Engineer: The surface this nanobody covers is a largely helical patch on a DRTGG domain-containing protein from an Armatimonadota bacterium.

The target sequence is: MRWSDLVAALDATEAVSAPDFEFENCAAADLLSDILGTDKEDFVILTGQASPQAIRTAIAVGALGMVVVRGKHLPAETIALAENHGVPLAVTRLRMFETCVTAGEHLWTSPSIKS

The starting nanobody is: QVQLVESGGGLVQSGDSLRLSCTASGRTFSLLMMGWYRQAPGKRRELVADITTGGKPAYADSVKGRFTISRDNTKDTVYLQMNSLKPEDTAVYYCNAFDTSEIEEYWGKGTQVTVSS

Predicted complex (target, then binder):
Amino acid sequence: MRWSDLVAALDATEAVSAPDFEFENCAAADLLSDILGTDKEDFVILTGQASPQAIRTAIAVGALGMVVVRGKHLPAETIALAENHGVPLAVTRLRMFETCVTAGEHLWTSPSIKS
Amino acid sequence: QVQLVESGGGLVQSGDSLRLSCTASGRTFSLLMMGWYRQAPGKRRELVADITTGGKPAYADSVKGRFTISRDNTKDTVYLQMNSLKPEDTAVYYCNAFDTSEIEEYWGKGTQVTVSS
Repeated sequence: MRWSDLVAALDATEAVSAPDFEFENCAAADLLSDILGTDKEDFVILTGQASPQAIRTAIAVGALGMVVVRGKHLPAETIALAENHGVPLAVTRLRMFETCVTAGEHLWTSPSIKS
Repeated sequence: QVQLVESGGGLVQSGDSLRLSCTASGRTFSLLMMGWYRQAPGKRRELVADITTGGKPAYADSVKGRFTISRDNTKDTVYLQMNSLKPEDTAVYYCNAFDTSEIEEYWGKGTQVTVSS
């Protein structure tokens, strides 16, 4: 799935953009300790956390990007960390459950393009 | 607990260089994401540079090309080499550590850097 497709599907606003990329999975959690414990690869984080610590956690686990749910305000420090480290960062007005369902529908149930 | 001790601040002239150091104690240094922040009078504290546990640096746009962050895990020390200093770089510079294993943040007491025109 492409990052740009996820952003569009979630009607999200990008706070930090980067060149488009593909990812294979999502890690959804509100506790940073749960995100820190993930063993996924090539994944995007879905979280209710808007703090700078969320970005530092994303960097530590090698996440490809982060989506913040519920339309939360992103502090300037959060945006600066993401920008400086090249971490794509977006905000959706959707709540966590709807965000996860939408991401899952596009990530795992999208039909292949027939040629 | 992590203790952070900064050094290397001072009064310099525009165009000069300074090197800041920050020594960490109390936790395994290789698990810390290290950084430098600065705060000028009447302004919010801002990120200057940070460096991951793996040694990958990142910089604020205002200092790119002039400042270099590095770390020496054998000395538990992070450095900020500041070249081509400008009066707008005048601030208290704070060392920051983020412990990725405990999700905790630590701050130094700061060191003053003053750049005269």

What holds the two together?

Analyst: All structures and outcomes here are computational predictions, not assay results. I number each chain sequentially, without an antibody scheme. The target's Arg56 is surrounded by the binder's Met33, Tyr37, Asn96, Phe98 and Glu105. On one side, CDR3 covers the target's Leu32, Ser33, Leu36 and Ala60. On the other, CDR2 and the framework meet its Leu81, Asn84 and His85.

Engineer: Taking that design as the baseline, could tyrosine in place of Met33 in CDR1 boost binding?

Analyst: No, predicted binding stays level. Methionine lies against the target's Arg56 and His85. Tyrosine keeps the Arg56 contact, reaches Ile59 and hydrogen-bonds to His85, but these bring no net gain, so Met33 stays.

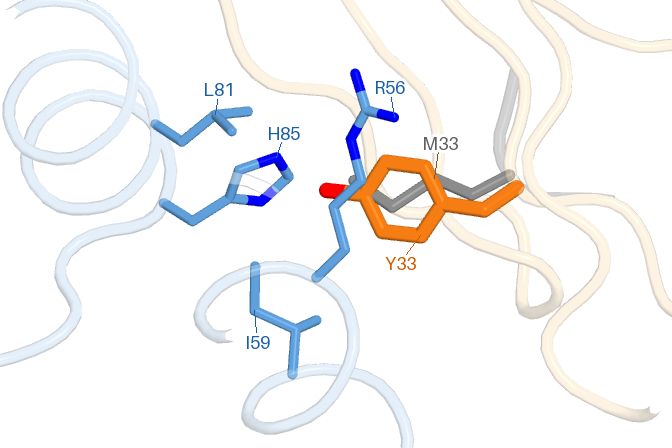
Tyrosine (orange) in place of Met33 (gray), with the target's Arg56, Ile59, Leu81 and His85 in blue. In every panel, a dashed line is a polar contact in that particular model; the description keeps to bonds found in a majority of the models.

Engineer: How would you classify the mutant with threonine in place of Ala58 in CDR2?

Analyst: Affinity-reducing, as modelled. Alanine's methyl group rests on the target's Asn84 and His85, and the mutant has no reliable pose. I infer there is little room for a branched side chain.

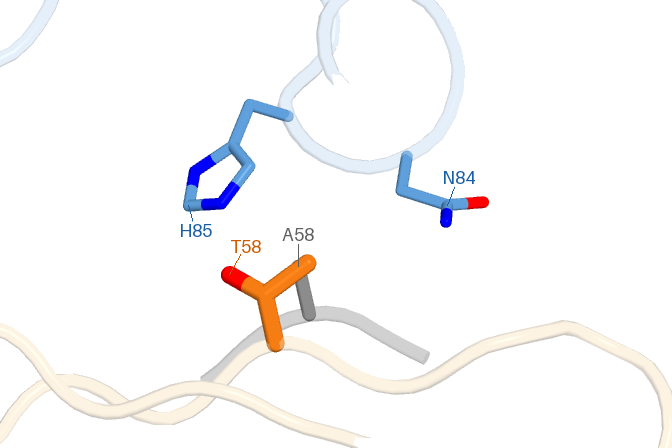
Threonine in place of Ala58, beside the target's Asn84 and His85.

Engineer: Characterise the outcome of tyrosine in place of Glu105 in CDR3.

Analyst: Severely impaired binding is predicted. Glutamate forms a salt bridge with the target's Arg56, which neutral tyrosine cannot do. The mutant's placement becomes uncertain, suggesting that the charge pair helps anchor the loop.

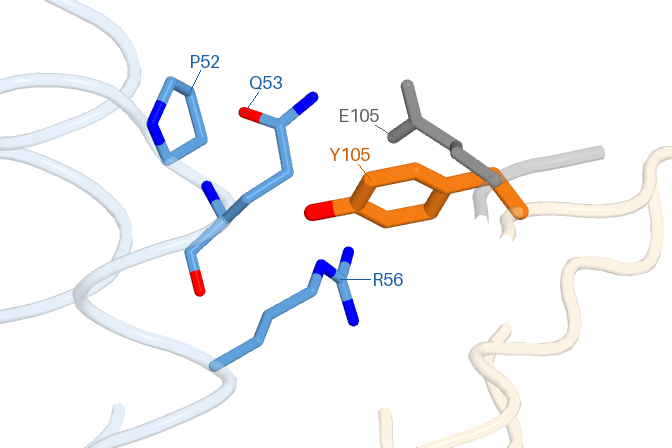
Tyrosine in place of Glu105, near the target's Pro52, Gln53 and Arg56.

Engineer: What is your best estimate for aspartate in place of Asn96, also in CDR3?

Analyst: It preserves binding, by this estimate. A hydrogen bond to the target's Arg56 becomes a salt bridge. With the binder's Glu105 already paired to that arginine, a second acid may add little. The baseline keeps asparagine.

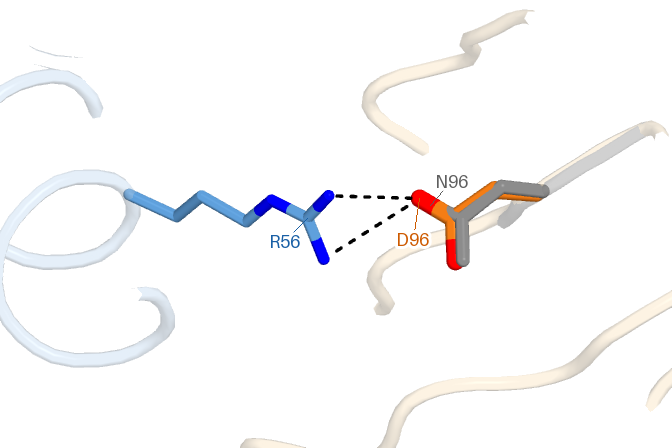
Aspartate in place of Asn96, with the target's Arg56.

Engineer: Could methionine in place of Ile103 in CDR3 improve affinity?

Analyst: No, it is predicted to lower it. Isoleucine sits against the target's Leu32, Ser33 and Leu36, while the mutant cannot be placed with confidence. Both side chains are hydrophobic, so methionine's flexible, unbranched shape may be the drawback.

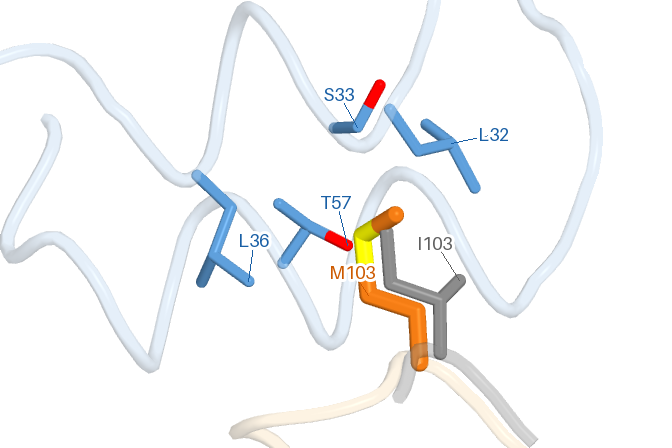
Methionine in place of Ile103, among the target's Leu32, Ser33, Leu36 and Thr57.

Engineer: Which class does methionine in place of Thr100, in the same loop, fall into?

Analyst: The prediction is affinity-reducing. Threonine touches the target's Ala60. The mutant yields no dependable pose, so the contacts leave the loss unexplained.

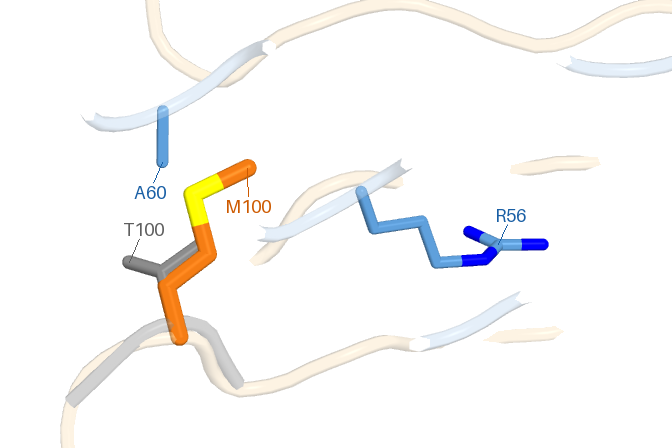
Methionine in place of Thr100, near the target's Arg56 and Ala60.

Engineer: Describe what glutamine in place of Phe98 in CDR3 does.

Analyst: It greatly impairs modelled binding. The phenyl ring lies against the target's Gln53 and Arg56, and with glutamine no clear binding arrangement emerges. An aromatic face can engage arginine's flat, charged end, and a polar amide is probably a poor substitute.

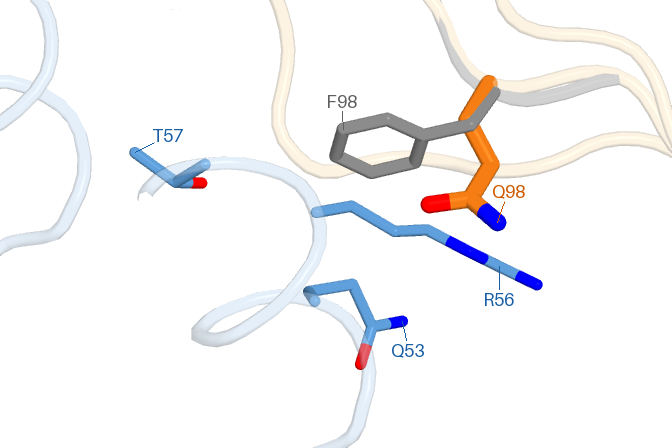
Glutamine in place of Phe98, laid onto the baseline's pose, with the target's Gln53, Arg56 and Thr57.

Engineer: Would you estimate that methionine in place of Ser101 strengthens, weakens or preserves binding?

Analyst: Weakens, by this estimate. This CDR3 serine has no consistent contact with the target, yet the mutant's pose is unreliable. An effect on loop shape is possible, but the contacts offer no explanation.

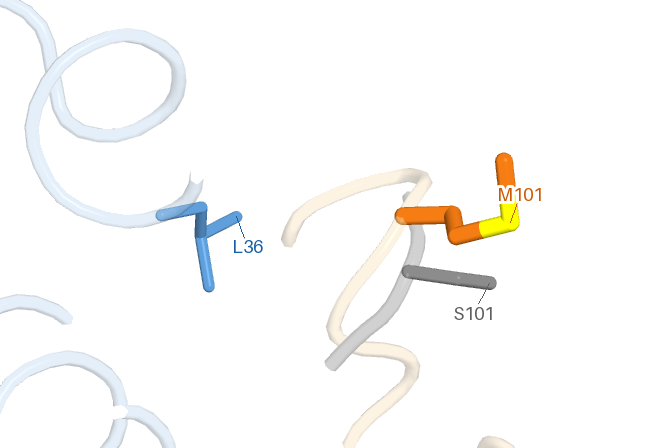
Methionine in place of Ser101, near the target's Leu36.

Engineer: Could phenylalanine in place of Ala58 boost binding?

Analyst: No, predicted binding falls sharply. Alanine's fit against the target's Asn84 and His85 gives way to an uncertain pose. A ring probably holds the two surfaces apart where a methyl group lets them meet.

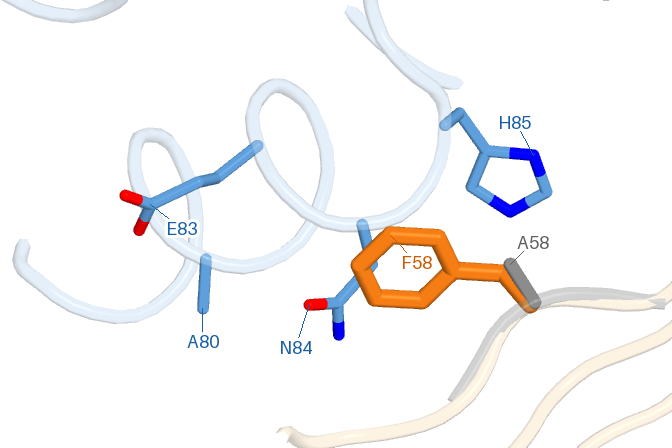
Phenylalanine in place of Ala58, overlaid on the baseline's pose, with the target's Ala80, Glu83, Asn84 and His85.

Engineer: And how do you classify leucine in place of Ala58?

Analyst: Strongly affinity-reducing, in the prediction. Again, no trustworthy arrangement replaces alanine's contacts with the target's Asn84 and His85. Leucine is more flexible than a ring, but apparently still too bulky.

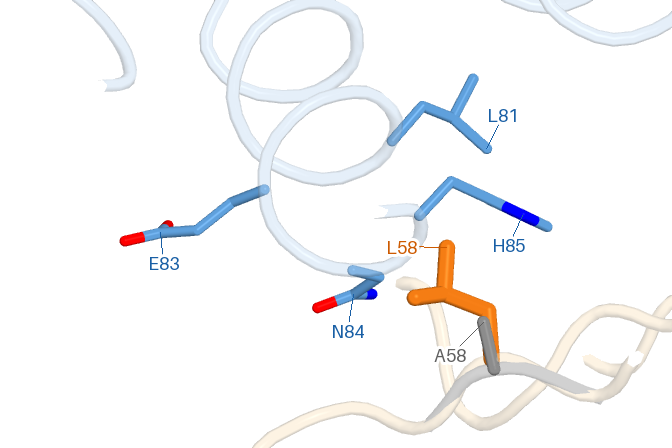
Leucine in place of Ala58, superimposed on the baseline's pose, with the target's Leu81, Glu83, Asn84 and His85.

Engineer: Characterise histidine in place of Tyr59, the next residue in CDR2.

Analyst: Computed binding is essentially unchanged. Either ring only grazes the target's Asn84, so this position seems peripheral. Tyr59 remains in the baseline.

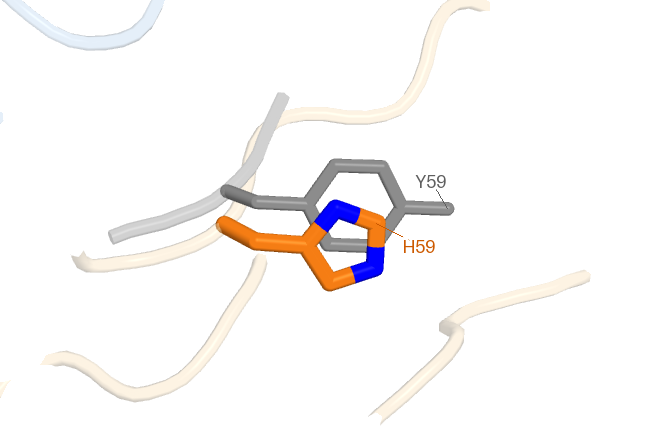
Histidine in place of Tyr59, with no target residue close enough to be drawn.

Engineer: What is your estimate for lysine in place of Asn96?

Analyst: It greatly weakens binding, by this estimate. Asparagine hydrogen-bonds to the target's Arg56, whereas the mutant finds no convincing pose. Lysine would bring a long, positive side chain toward that arginine, so repulsion and crowding are plausible causes.

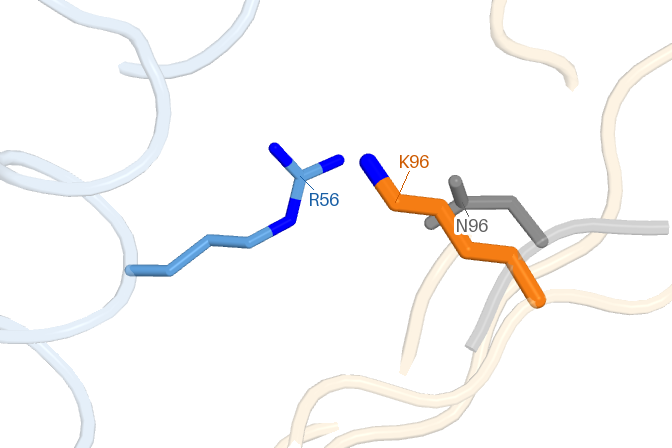
Lysine in place of Asn96, with the target's Arg56.

Engineer: Could leucine in place of Phe98 raise affinity?

Analyst: No, a large drop is predicted. The ring's contacts with the target's Gln53 and Arg56 go, and the pose becomes doubtful. Since glutamine and hydrophobic leucine both fare badly, the flat aromatic face is probably what matters.

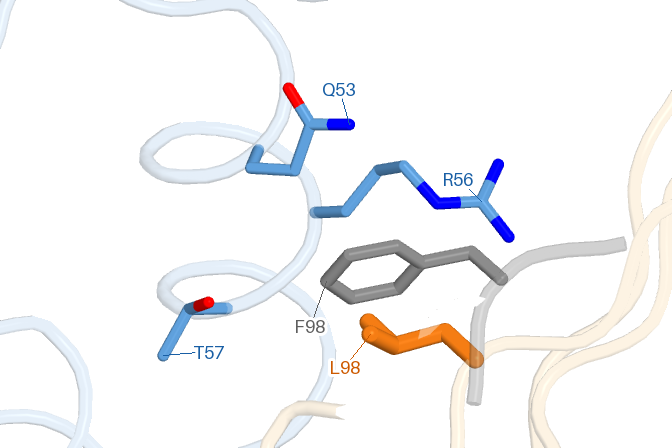
Leucine in place of Phe98, beside the target's Gln53, Arg56 and Thr57.

Engineer: Classify the mutant with leucine in place of Ile103.

Analyst: Affinity-enhancing, as modelled, and it becomes the baseline. Both isomers touch the target's Leu32, Ser33 and Leu36. With the partners unchanged, I infer that branching one carbon farther from the backbone fits this mostly nonpolar patch better.

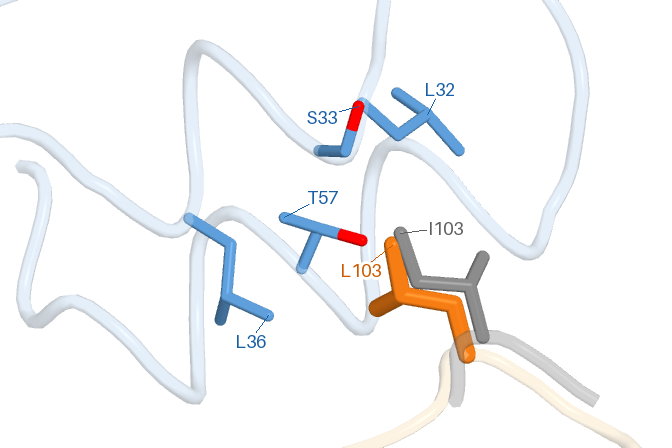
Leucine in place of Ile103, among the target's Leu32, Ser33, Leu36 and Thr57.

Engineer: From that baseline, what is the outcome of valine in place of Leu103?

Analyst: Impaired binding is predicted, so leucine stays. Valine still meets the target's Leu32, Ser33 and Leu36, but is shorter and presumably fills the space less well. Taken with isoleucine and methionine, this suggests that both reach and branching count.

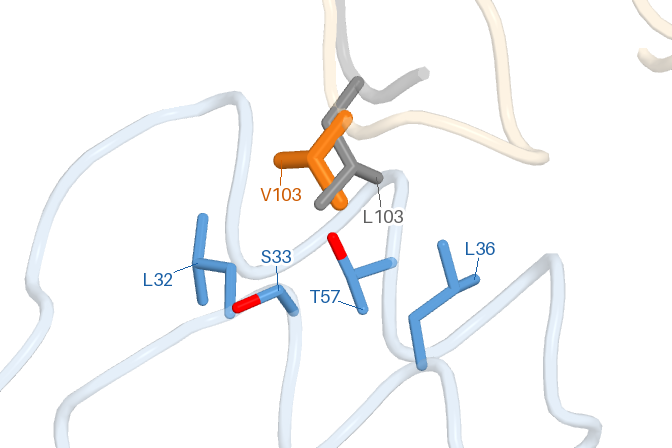
Valine in place of Leu103, with the target's Leu32, Ser33, Leu36 and Thr57.

Engineer: Give me your best estimate for valine in place of Ala58.

Analyst: It weakens binding greatly, by this estimate. Alanine nestles against the target's Asn84 and His85, but the mutant has no credible pose. Threonine, phenylalanine, leucine and valine all lose, which points to size as the shared problem.

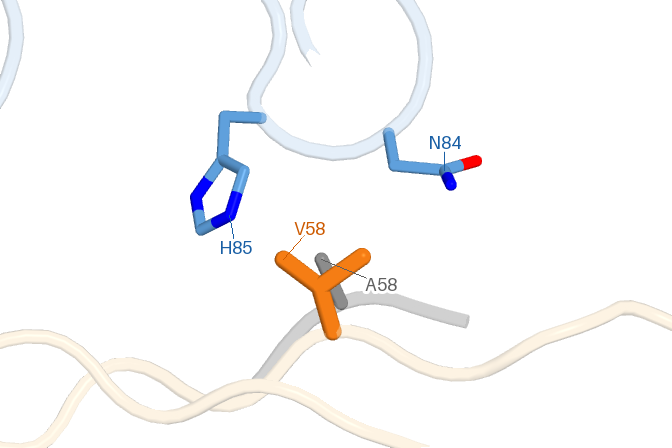
Valine in place of Ala58, beside the target's Asn84 and His85.

Engineer: Could histidine in place of Met33 boost binding?

Analyst: Yes, it is predicted to, and it joins Leu103 in the baseline. Methionine touches the target's Arg56 and His85, and histidine only Arg56, so the contacts alone do not explain the gain. A compact ring may suit that arginine better than methionine or the larger tyrosine.

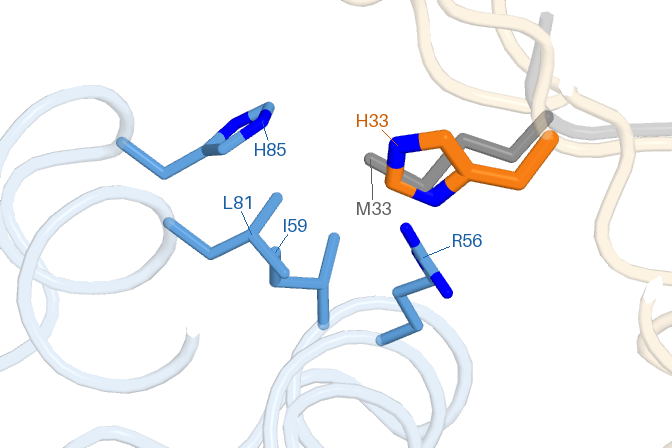
Histidine in place of Met33, near the target's Arg56, Ile59, Leu81 and His85.

Engineer: How would you classify phenylalanine in place of Thr100?

Analyst: Affinity-enhancing in the prediction, so the baseline takes it too. Threonine reaches only the target's Ala60, while phenylalanine spans Leu36, Arg56, Thr57 and Ala60, although the binder's Leu103 loses touch with Leu36. Methionine's loss here, on the starting design, suggests that a broad, rigid ring matters more than hydrophobic bulk alone.

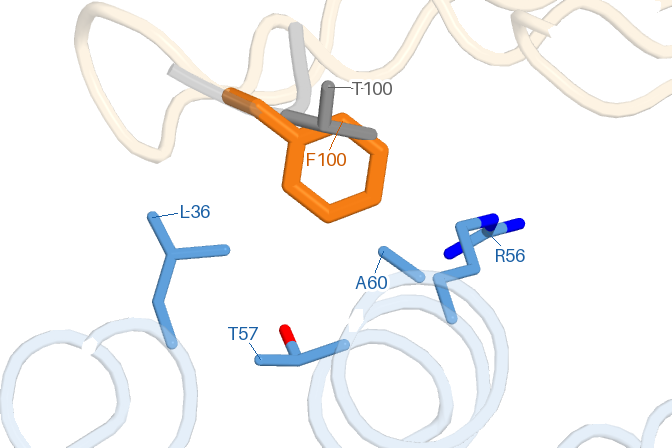
Phenylalanine in place of Thr100, among the target's Leu36, Arg56, Thr57 and Ala60.

Engineer: Characterise aspartate in place of Asn96 on this baseline.

Analyst: Predicted binding is again about unchanged. Asparagine now only brushes the target's Arg56, and aspartate forms a salt bridge with it. The cost of stripping water from the extra charge may offset that attraction. Asn96 stays.

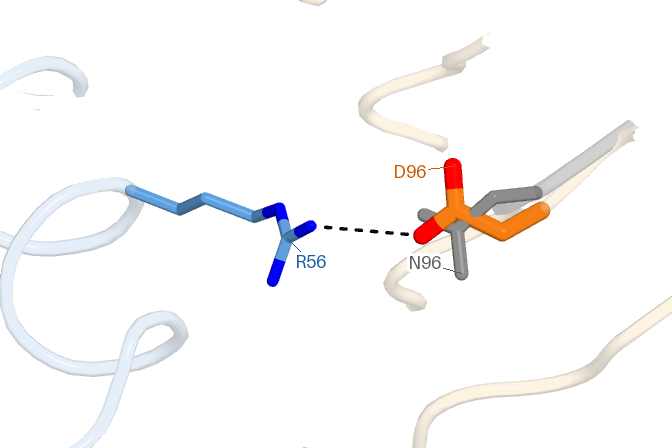
Aspartate in place of Asn96, beside the target's Arg56.

Engineer: Which design is best overall?

Analyst: The one with histidine in place of Met33, phenylalanine in place of Thr100 and leucine in place of Ile103. Its predicted binding is far better than the starting design's, and its interface is modelled with confidence.

Its sequence is: QVQLVESGGGLVQSGDSLRLSCTASGRTFSLLHMGWYRQAPGKRRELVADITTGGKPAYADSVKGRFTISRDNTKDTVYLQMNSLKPEDTAVYYCNAFDFSELEEYWGKGTQVTVSS

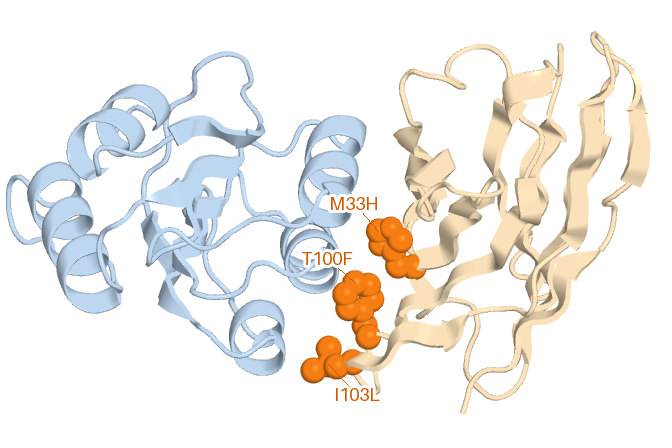
The whole final complex, with the target in pale blue, the binder in pale orange and the side chains that differ from the start as orange spheres.

Engineer: So what does this target want from a binder?

Analyst: The predictions favor surrounding the target's Arg56 with rings and an acid: the binder's His33, Phe98 and Phe100 against it, and Glu105 in a salt bridge. Glu105 also hydrogen-bonds to the target's Gln53, though it sits near the like-charged Glu77. The target's Leu32, Ser33 and Leu36 are best covered by leucine at binder position 103 together with Phe100, and its Asn84 and His85 by a small alanine at 58.

The binder's Tyr37 hydrogen-bonds to the target's Arg56 and Glu77, Asp50 does so to His85, and Leu47 rests on Ala80 and Leu81. No mutant tests those three.

In the binder, the predictions argue against enlarging Ala58, losing the ring at 98 or the acid at 105, and putting lysine at 96, valine at 103, or methionine at 100, 101 or 103. An extra polar bond from 33 or 96 brings no predicted gain by itself, whereas nonpolar side chains of the right shape at 100 and 103 do.